A minibinder against dihydrofolate reductase, mutation by mutation

The starting design is a helical minibinder of 63 residues that sits against the helices and loops of a bacterial dihydrofolate reductase. Every structure and binding effect described here comes from computation, not from measurement.

Target sequence: MISLIAAVGKNNELGLDNHLIFNIPGDLKFFRNTTLGKTVIMGRKTYESIGKPLPKRINIVVSNSLKETDGITIINSFEEVLEKYLNSEEEVFIIGGESLYNYFINYAQNIYLTKVYANAVADKYFPSFDENNYNQTLLGENKENNLEYKHILYRRKNER

Starting binder sequence: MSEEEKYAQKNPYLVDYIFDALEEGEKEENLEELYEKFEEESDGKFKFTFEFFKKVWLIQKKQ

The binder's second helix supplies much of the interface. Its P12, Y13 and V15 rest against target I50, K52, P55 and L28, while its acidic D16, D20 and E23 face a basic patch formed by target R32, K56 and R57. The first helix meets the target loop from H19 to N23. Elsewhere, binder D43 pairs with target K52, and the binder's C-terminal end lies by target P25 and K29.

Step 1 is D16->W + D43->E, and predicted affinity goes down. Binder D16 originally forms salt bridges with target R32 and R57, as D43 does with target K52. The variant cannot be placed reliably. A bulky, neutral indole plausibly suits the basic patch poorly, although the longer acid at 43 may also contribute.

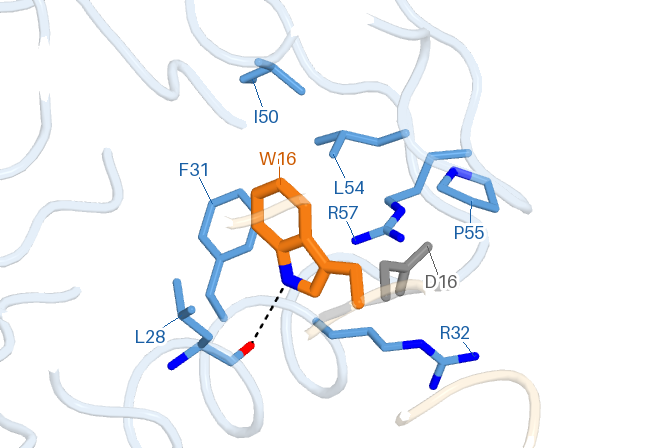
D16->W near target R32, P55 and R57, with the old side chain in gray, the new one in orange and target residues in blue. The close-ups each come from a single predicted structure, whose polar contacts are dashed; some don't hold up in repeat predictions, and the text doesn't count them.

In step 2, Y13->I + Q63->T yields a binder predicted to be about equivalent to the starting design, which is retained. Isoleucine gives up the tyrosine's contact with target P55 but reaches target I50 and L54, perhaps an even hydrophobic trade. Threonine still touches target K29 but lacks the hydrogen bonds of Q63, and binder E23 loses its salt bridge.

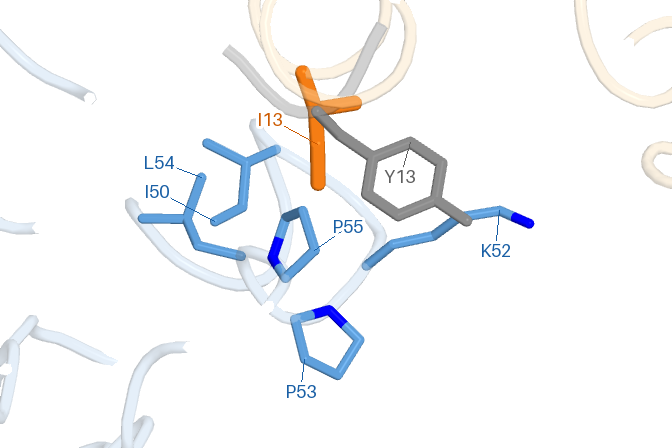
Y13->I beside target I50, K52, L54 and P55.

In step 3, Y13->R is expected to make the binder stick less tightly. Tyrosine lies against target K52 and P55, whereas the arginine variant has no dependable modelled position. A positive charge is probably unwelcome next to that lysine.

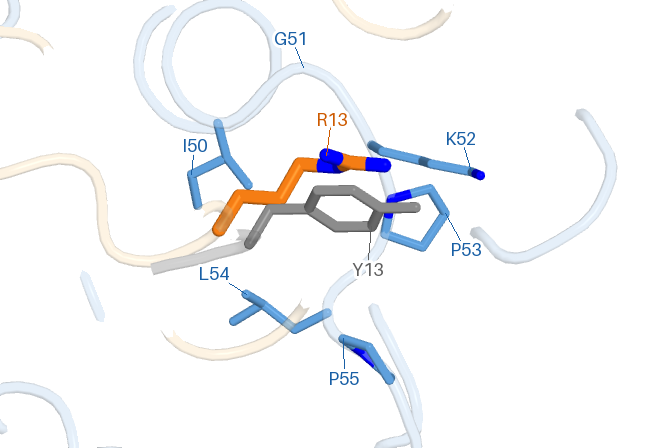
Y13->R along the target stretch from I50 to P55.

With Y7->S + D16->S in step 4, predicted engagement with the target intensifies greatly. Binder S7 keeps contact with target H19 and adds a hydrogen bond to it. S16 stays against target P55 and replaces the aspartate's salt bridges with a hydrogen bond to target R57. Small hydroxyl groups may fit these sites more comfortably, though their contributions cannot be separated. Both mutations are carried forward in the best design so far.

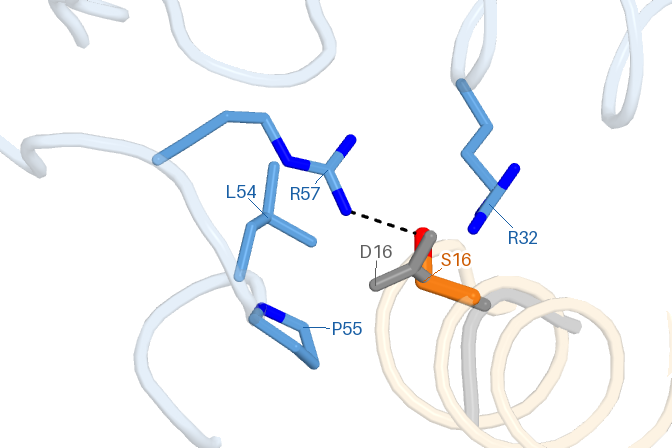
D16->S with target R32, P55 and R57.

Step 5, E23->R, is predicted to bind far less tightly than the best design so far. The glutamate forms a salt bridge with target R32, so reversing its charge probably turns attraction into repulsion. No trustworthy arrangement emerges for the variant.

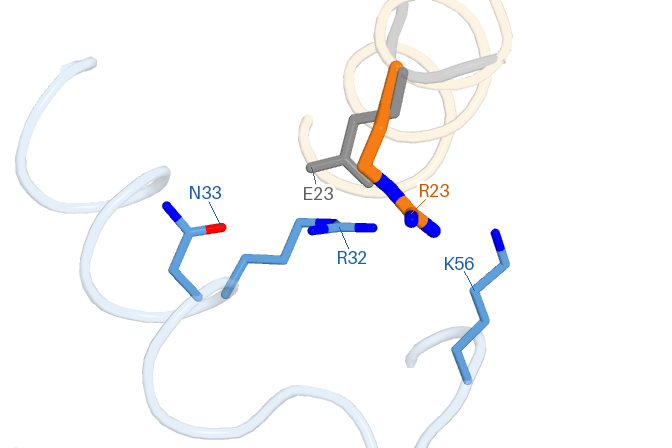
E23->R near target R32, N33 and K56.

Step 6 is S16->Y + Q63->V, and predicted affinity drops sharply. Tyrosine may be too large for the space serine occupies by target P55 and R57, and valine's side chain cannot hydrogen bond to target E144 as glutamine does. The variant's placement is too uncertain to confirm either idea.

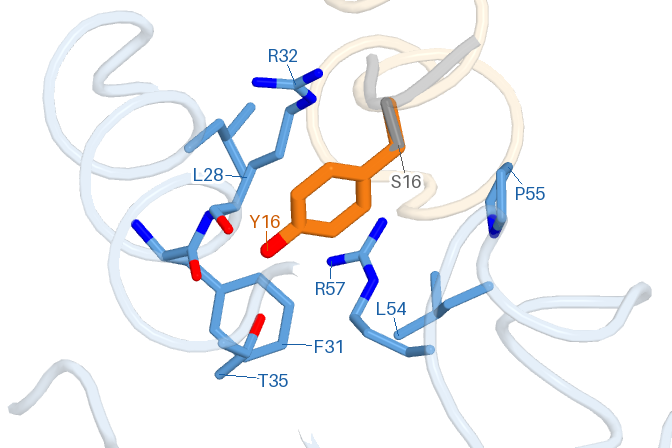
S16->Y, laid onto the earlier design's pose, among target F31, R32, P55 and R57.

In step 7, S16->A + E23->L yields a much looser binder in the prediction, with no settled binding geometry. The mutations remove the hydroxyl that bonds to target R57 and the charge that pairs with target R32. Alanine is unlikely to crowd anything, so lost polar interactions are the likelier cause.

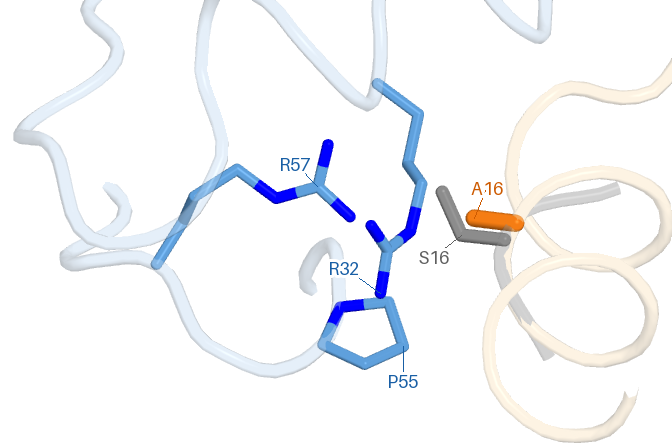
S16->A beside target R32, P55 and R57.

In step 8, Y13->W + Q63->T is expected to weaken the binder's hold. Tryptophan keeps the contacts with target K52 and P55, adds target L54 and hydrogen bonds to the backbone of target P53. Threonine, however, loses the hydrogen bonds to target G26 and E144. Either mutation could be responsible, and extra contacts at one site do not guarantee a net gain.

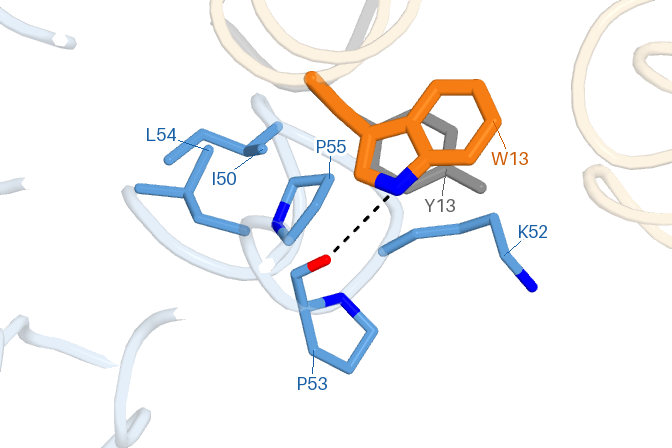
Y13->W with target K52, P53, L54 and P55.

With D43->W in step 9, modelled engagement fades markedly. The aspartate's salt bridge to target K52 is no longer possible, and the complex cannot be modelled with confidence. Lost charge, added bulk or both may be to blame.

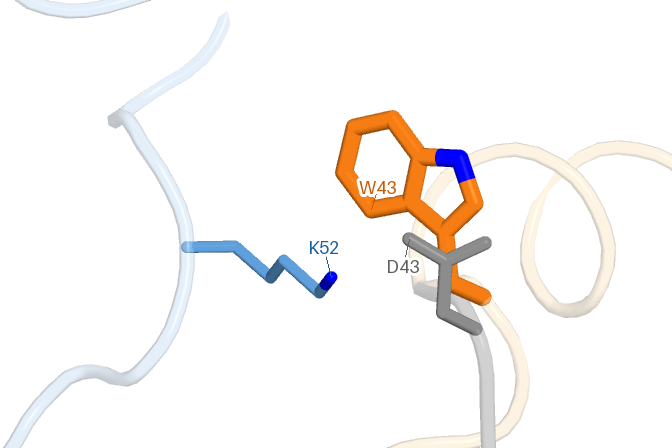
D43->W next to target K52.

Step 10, F19->L + Q60->F, is predicted to bind far more tightly than the best design so far. Binder L19 preserves the phenylalanine's contacts with target K29 and R32. Where Q60 only grazes target P25 and L28, F60 sits against them. Covering this nonpolar surface is an appealing explanation, though neither mutation is tested alone. Both are kept.

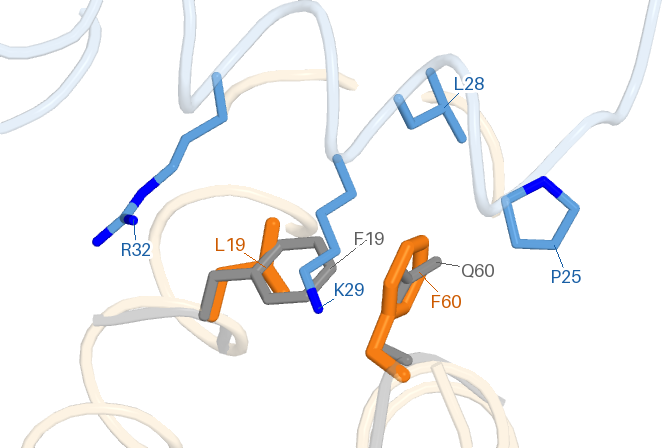
F19->L + Q60->F facing target P25, L28, K29 and R32.

Step 11 is F46->E, and predicted affinity falls steeply. Both side chains merely brush the target around I50, so their direct contacts explain little. The phenylalanine may instead support the binder's own shape, which would fit the loss of hydrogen bonds elsewhere, from binder S7 to target H19 and binder N11 to target S49.

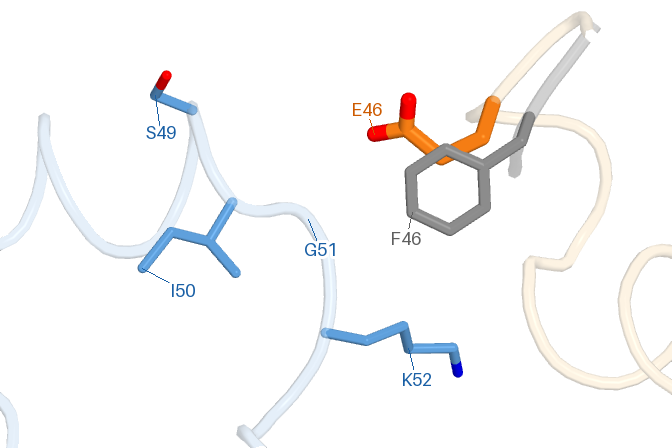
F46->E near target S49, I50, G51 and K52.

In step 12, Q9->R + D43->G yields what is computed to be a looser binder. Arginine still touches target N23 but lacks the glutamine's hydrogen bond, and glycine abandons the salt bridge to target K52. Either loss could account for the decline.

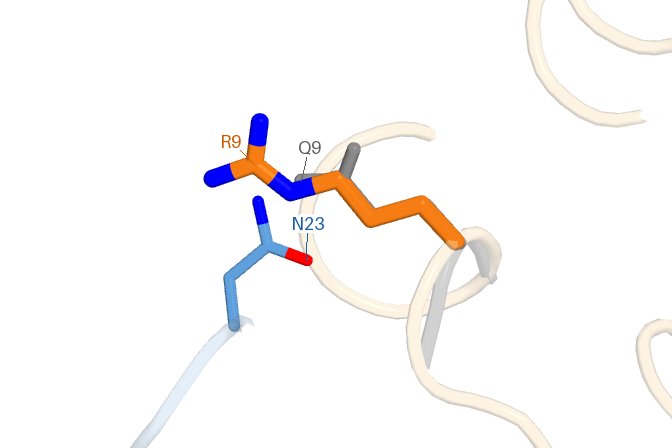
Q9->R beside target N23.

In step 13, V15->T + K45->R is expected to leave the binder sticking about as before, and it is not adopted. Threonine, similar in shape to valine, keeps the contact with target L28. Arginine gains a hydrogen bond to the backbone of target G51 while losing the lysine's contact with target K52, changes that may offset each other.

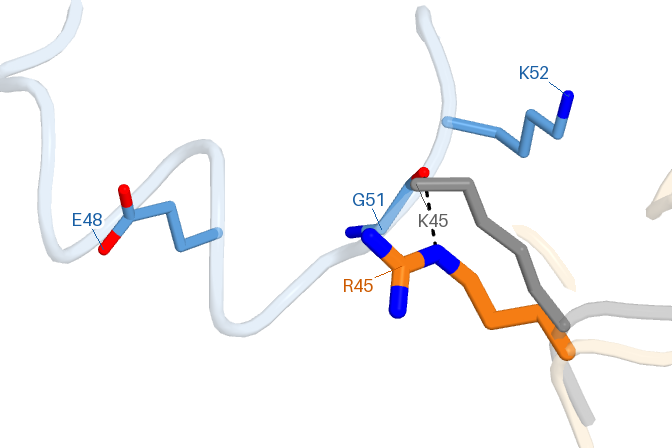
K45->R near target E48, G51 and K52.

With S7->N + Q9->D in step 14, predicted engagement fades. Asparagine touches target H19 without the serine's hydrogen bond, while aspartate keeps a hydrogen bond to target N23 but loses the glutamine's packing. This loop seems sensitive to the length and geometry of polar side chains.

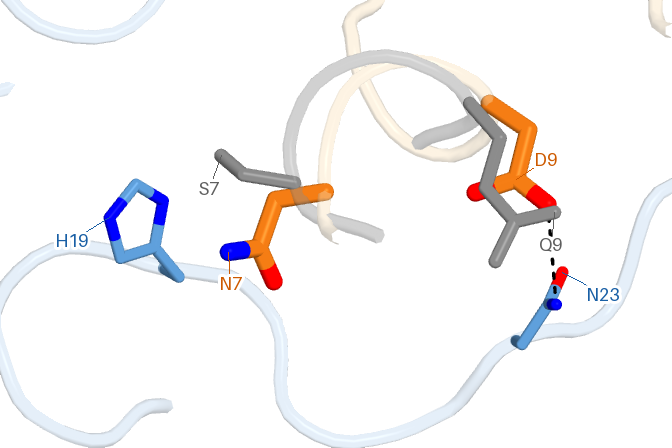
S7->N + Q9->D opposite target H19 and N23.

Step 15, N11->Y, is predicted to bind much less tightly than the best design so far. The asparagine hydrogen bonds to the backbone of target S49 and I50, whereas tyrosine makes only glancing contacts. Binder P12 also loses target I50 and binder F60 loses target L28, suggesting that the ring disturbs the wider fit.

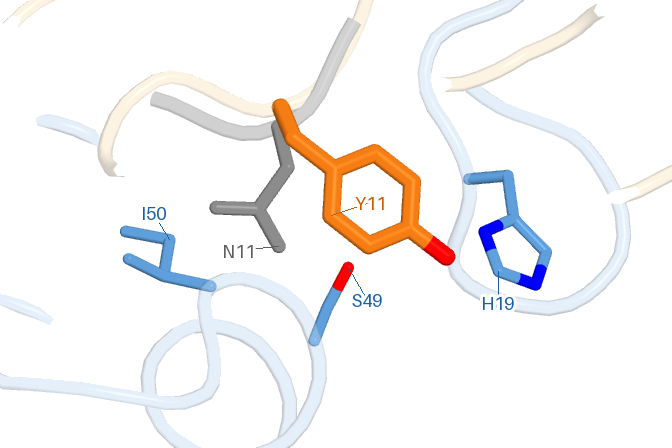
N11->Y with target H19, S49 and I50.

Step 16 is V15->I + F60->L, and predicted affinity stays about the same, so neither mutation is kept. Isoleucine maintains the contact with target L28, but leucine scarcely reaches target P25 and leaves L28. New contacts from binder P12 to target F31 and L54 may compensate.

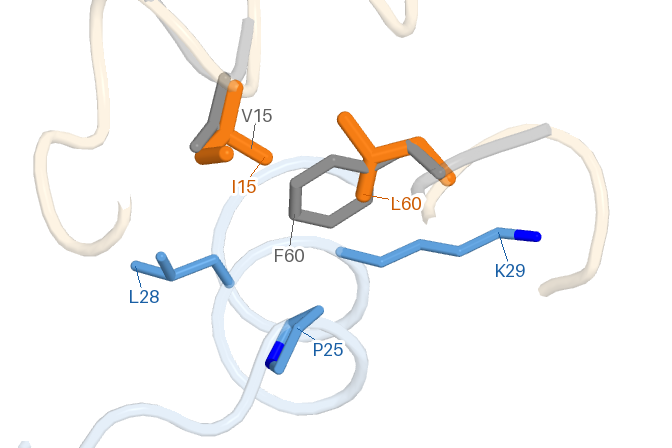
V15->I + F60->L by target P25, L28 and K29.

In step 17, S16->Q + L19->H yields a far looser binder by prediction, and its position on the target is unresolved. Glutamine may be too long for the serine's site at target R57. Histidine, being more polar than leucine, may lie less well along target K29 and R32.

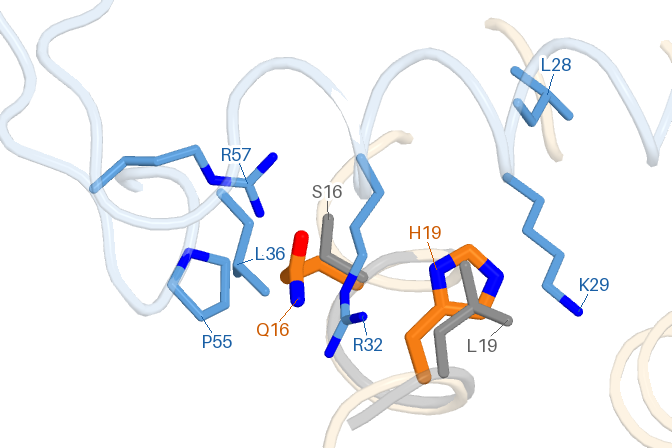
S16->Q + L19->H, laid onto the earlier design's pose, near target K29, R32, P55 and R57.

In step 18, Q63->L is expected to make the binder stick more tightly. Leucine keeps the contacts with target P25 and K29 and gives up the hydrogen bond to target E144. It probably suits the proline ring and the lysine's hydrocarbon stem, while an exposed hydrogen bond competes with water and may be worth little. The mutation is carried forward.

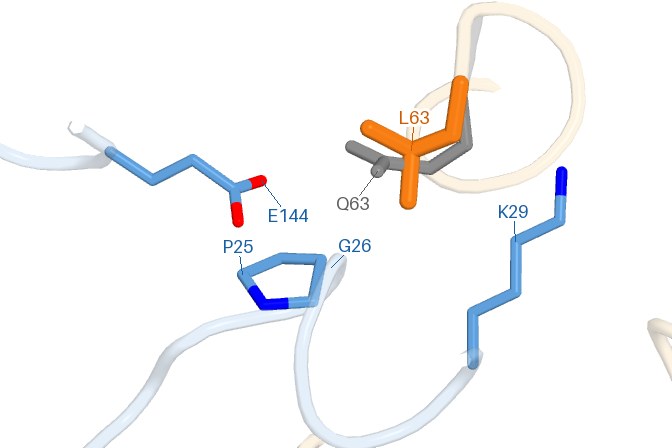
Q63->L with target P25, G26, K29 and E144.

With Y13->D + D20->Q in step 19, computed engagement fades severely, leaving no reliable model of the complex. The binder loses the ring that lies on target K52 and P55, along with the charge that pairs with target R32. Placing an acid near the lysine apparently does not make up for these losses.

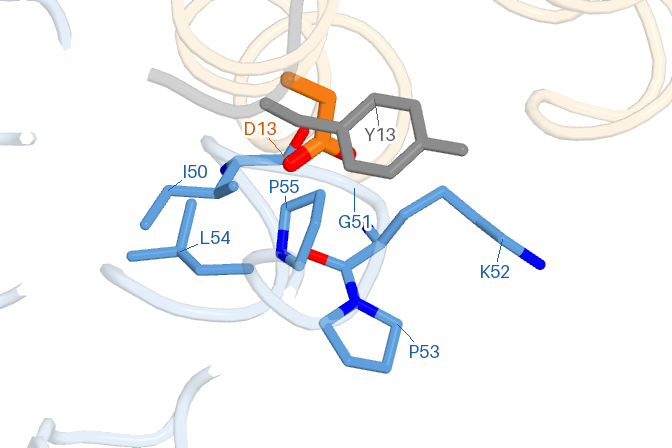
Y13->D, laid onto the earlier design's pose, beside target K52, L54 and P55.

The best design overall is the one from step 18. It carries Y7->S + D16->S + F19->L + Q60->F + Q63->L and is predicted to bind far better than the start, with a confidently modelled interface.

Final binder sequence: MSEEEKSAQKNPYLVSYILDALEEGEKEENLEELYEKFEEESDGKFKFTFEFFKKVWLIFKKL

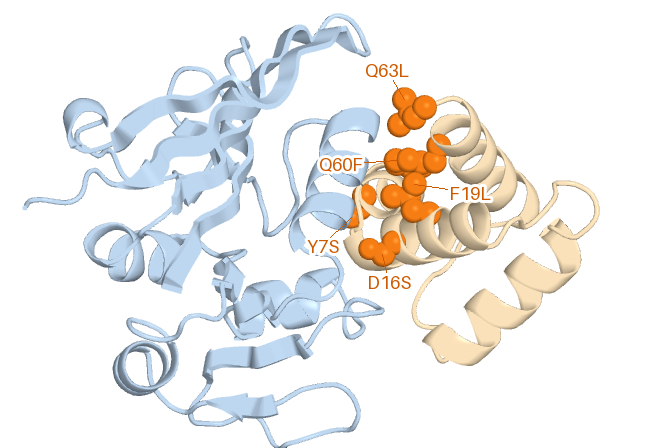
The final complex, with the target in pale blue, the binder in pale orange and side chains that differ from the start as orange spheres.

Against this target, the predictions favor acids at binder positions 20, 23 and 43, facing target R32 and K52. The evidence is most direct for E23 and D43, each of which is mutated alone. They also favor compact hydrogen bonding partners: binder S7 for target H19, Q9 for target N23, N11 for the backbone of target S49 and I50, and S16 for target R57. Position 16 suggests that a basic neighborhood does not always call for an acid, although it only ever changes alongside another position.

Around target P25, L28 and K29, the predictions favor nonpolar side chains such as binder L19, F60 and L63, with some tolerance for similar residues at 15 and 60. Tyrosine serves well at binder position 13, where isoleucine may also be acceptable. The changes to avoid, by these predictions, are positive charge at 13 or 23, large side chains at 11, 16 or 43, and an acid in place of binder F46, however slight its contact with the target appears.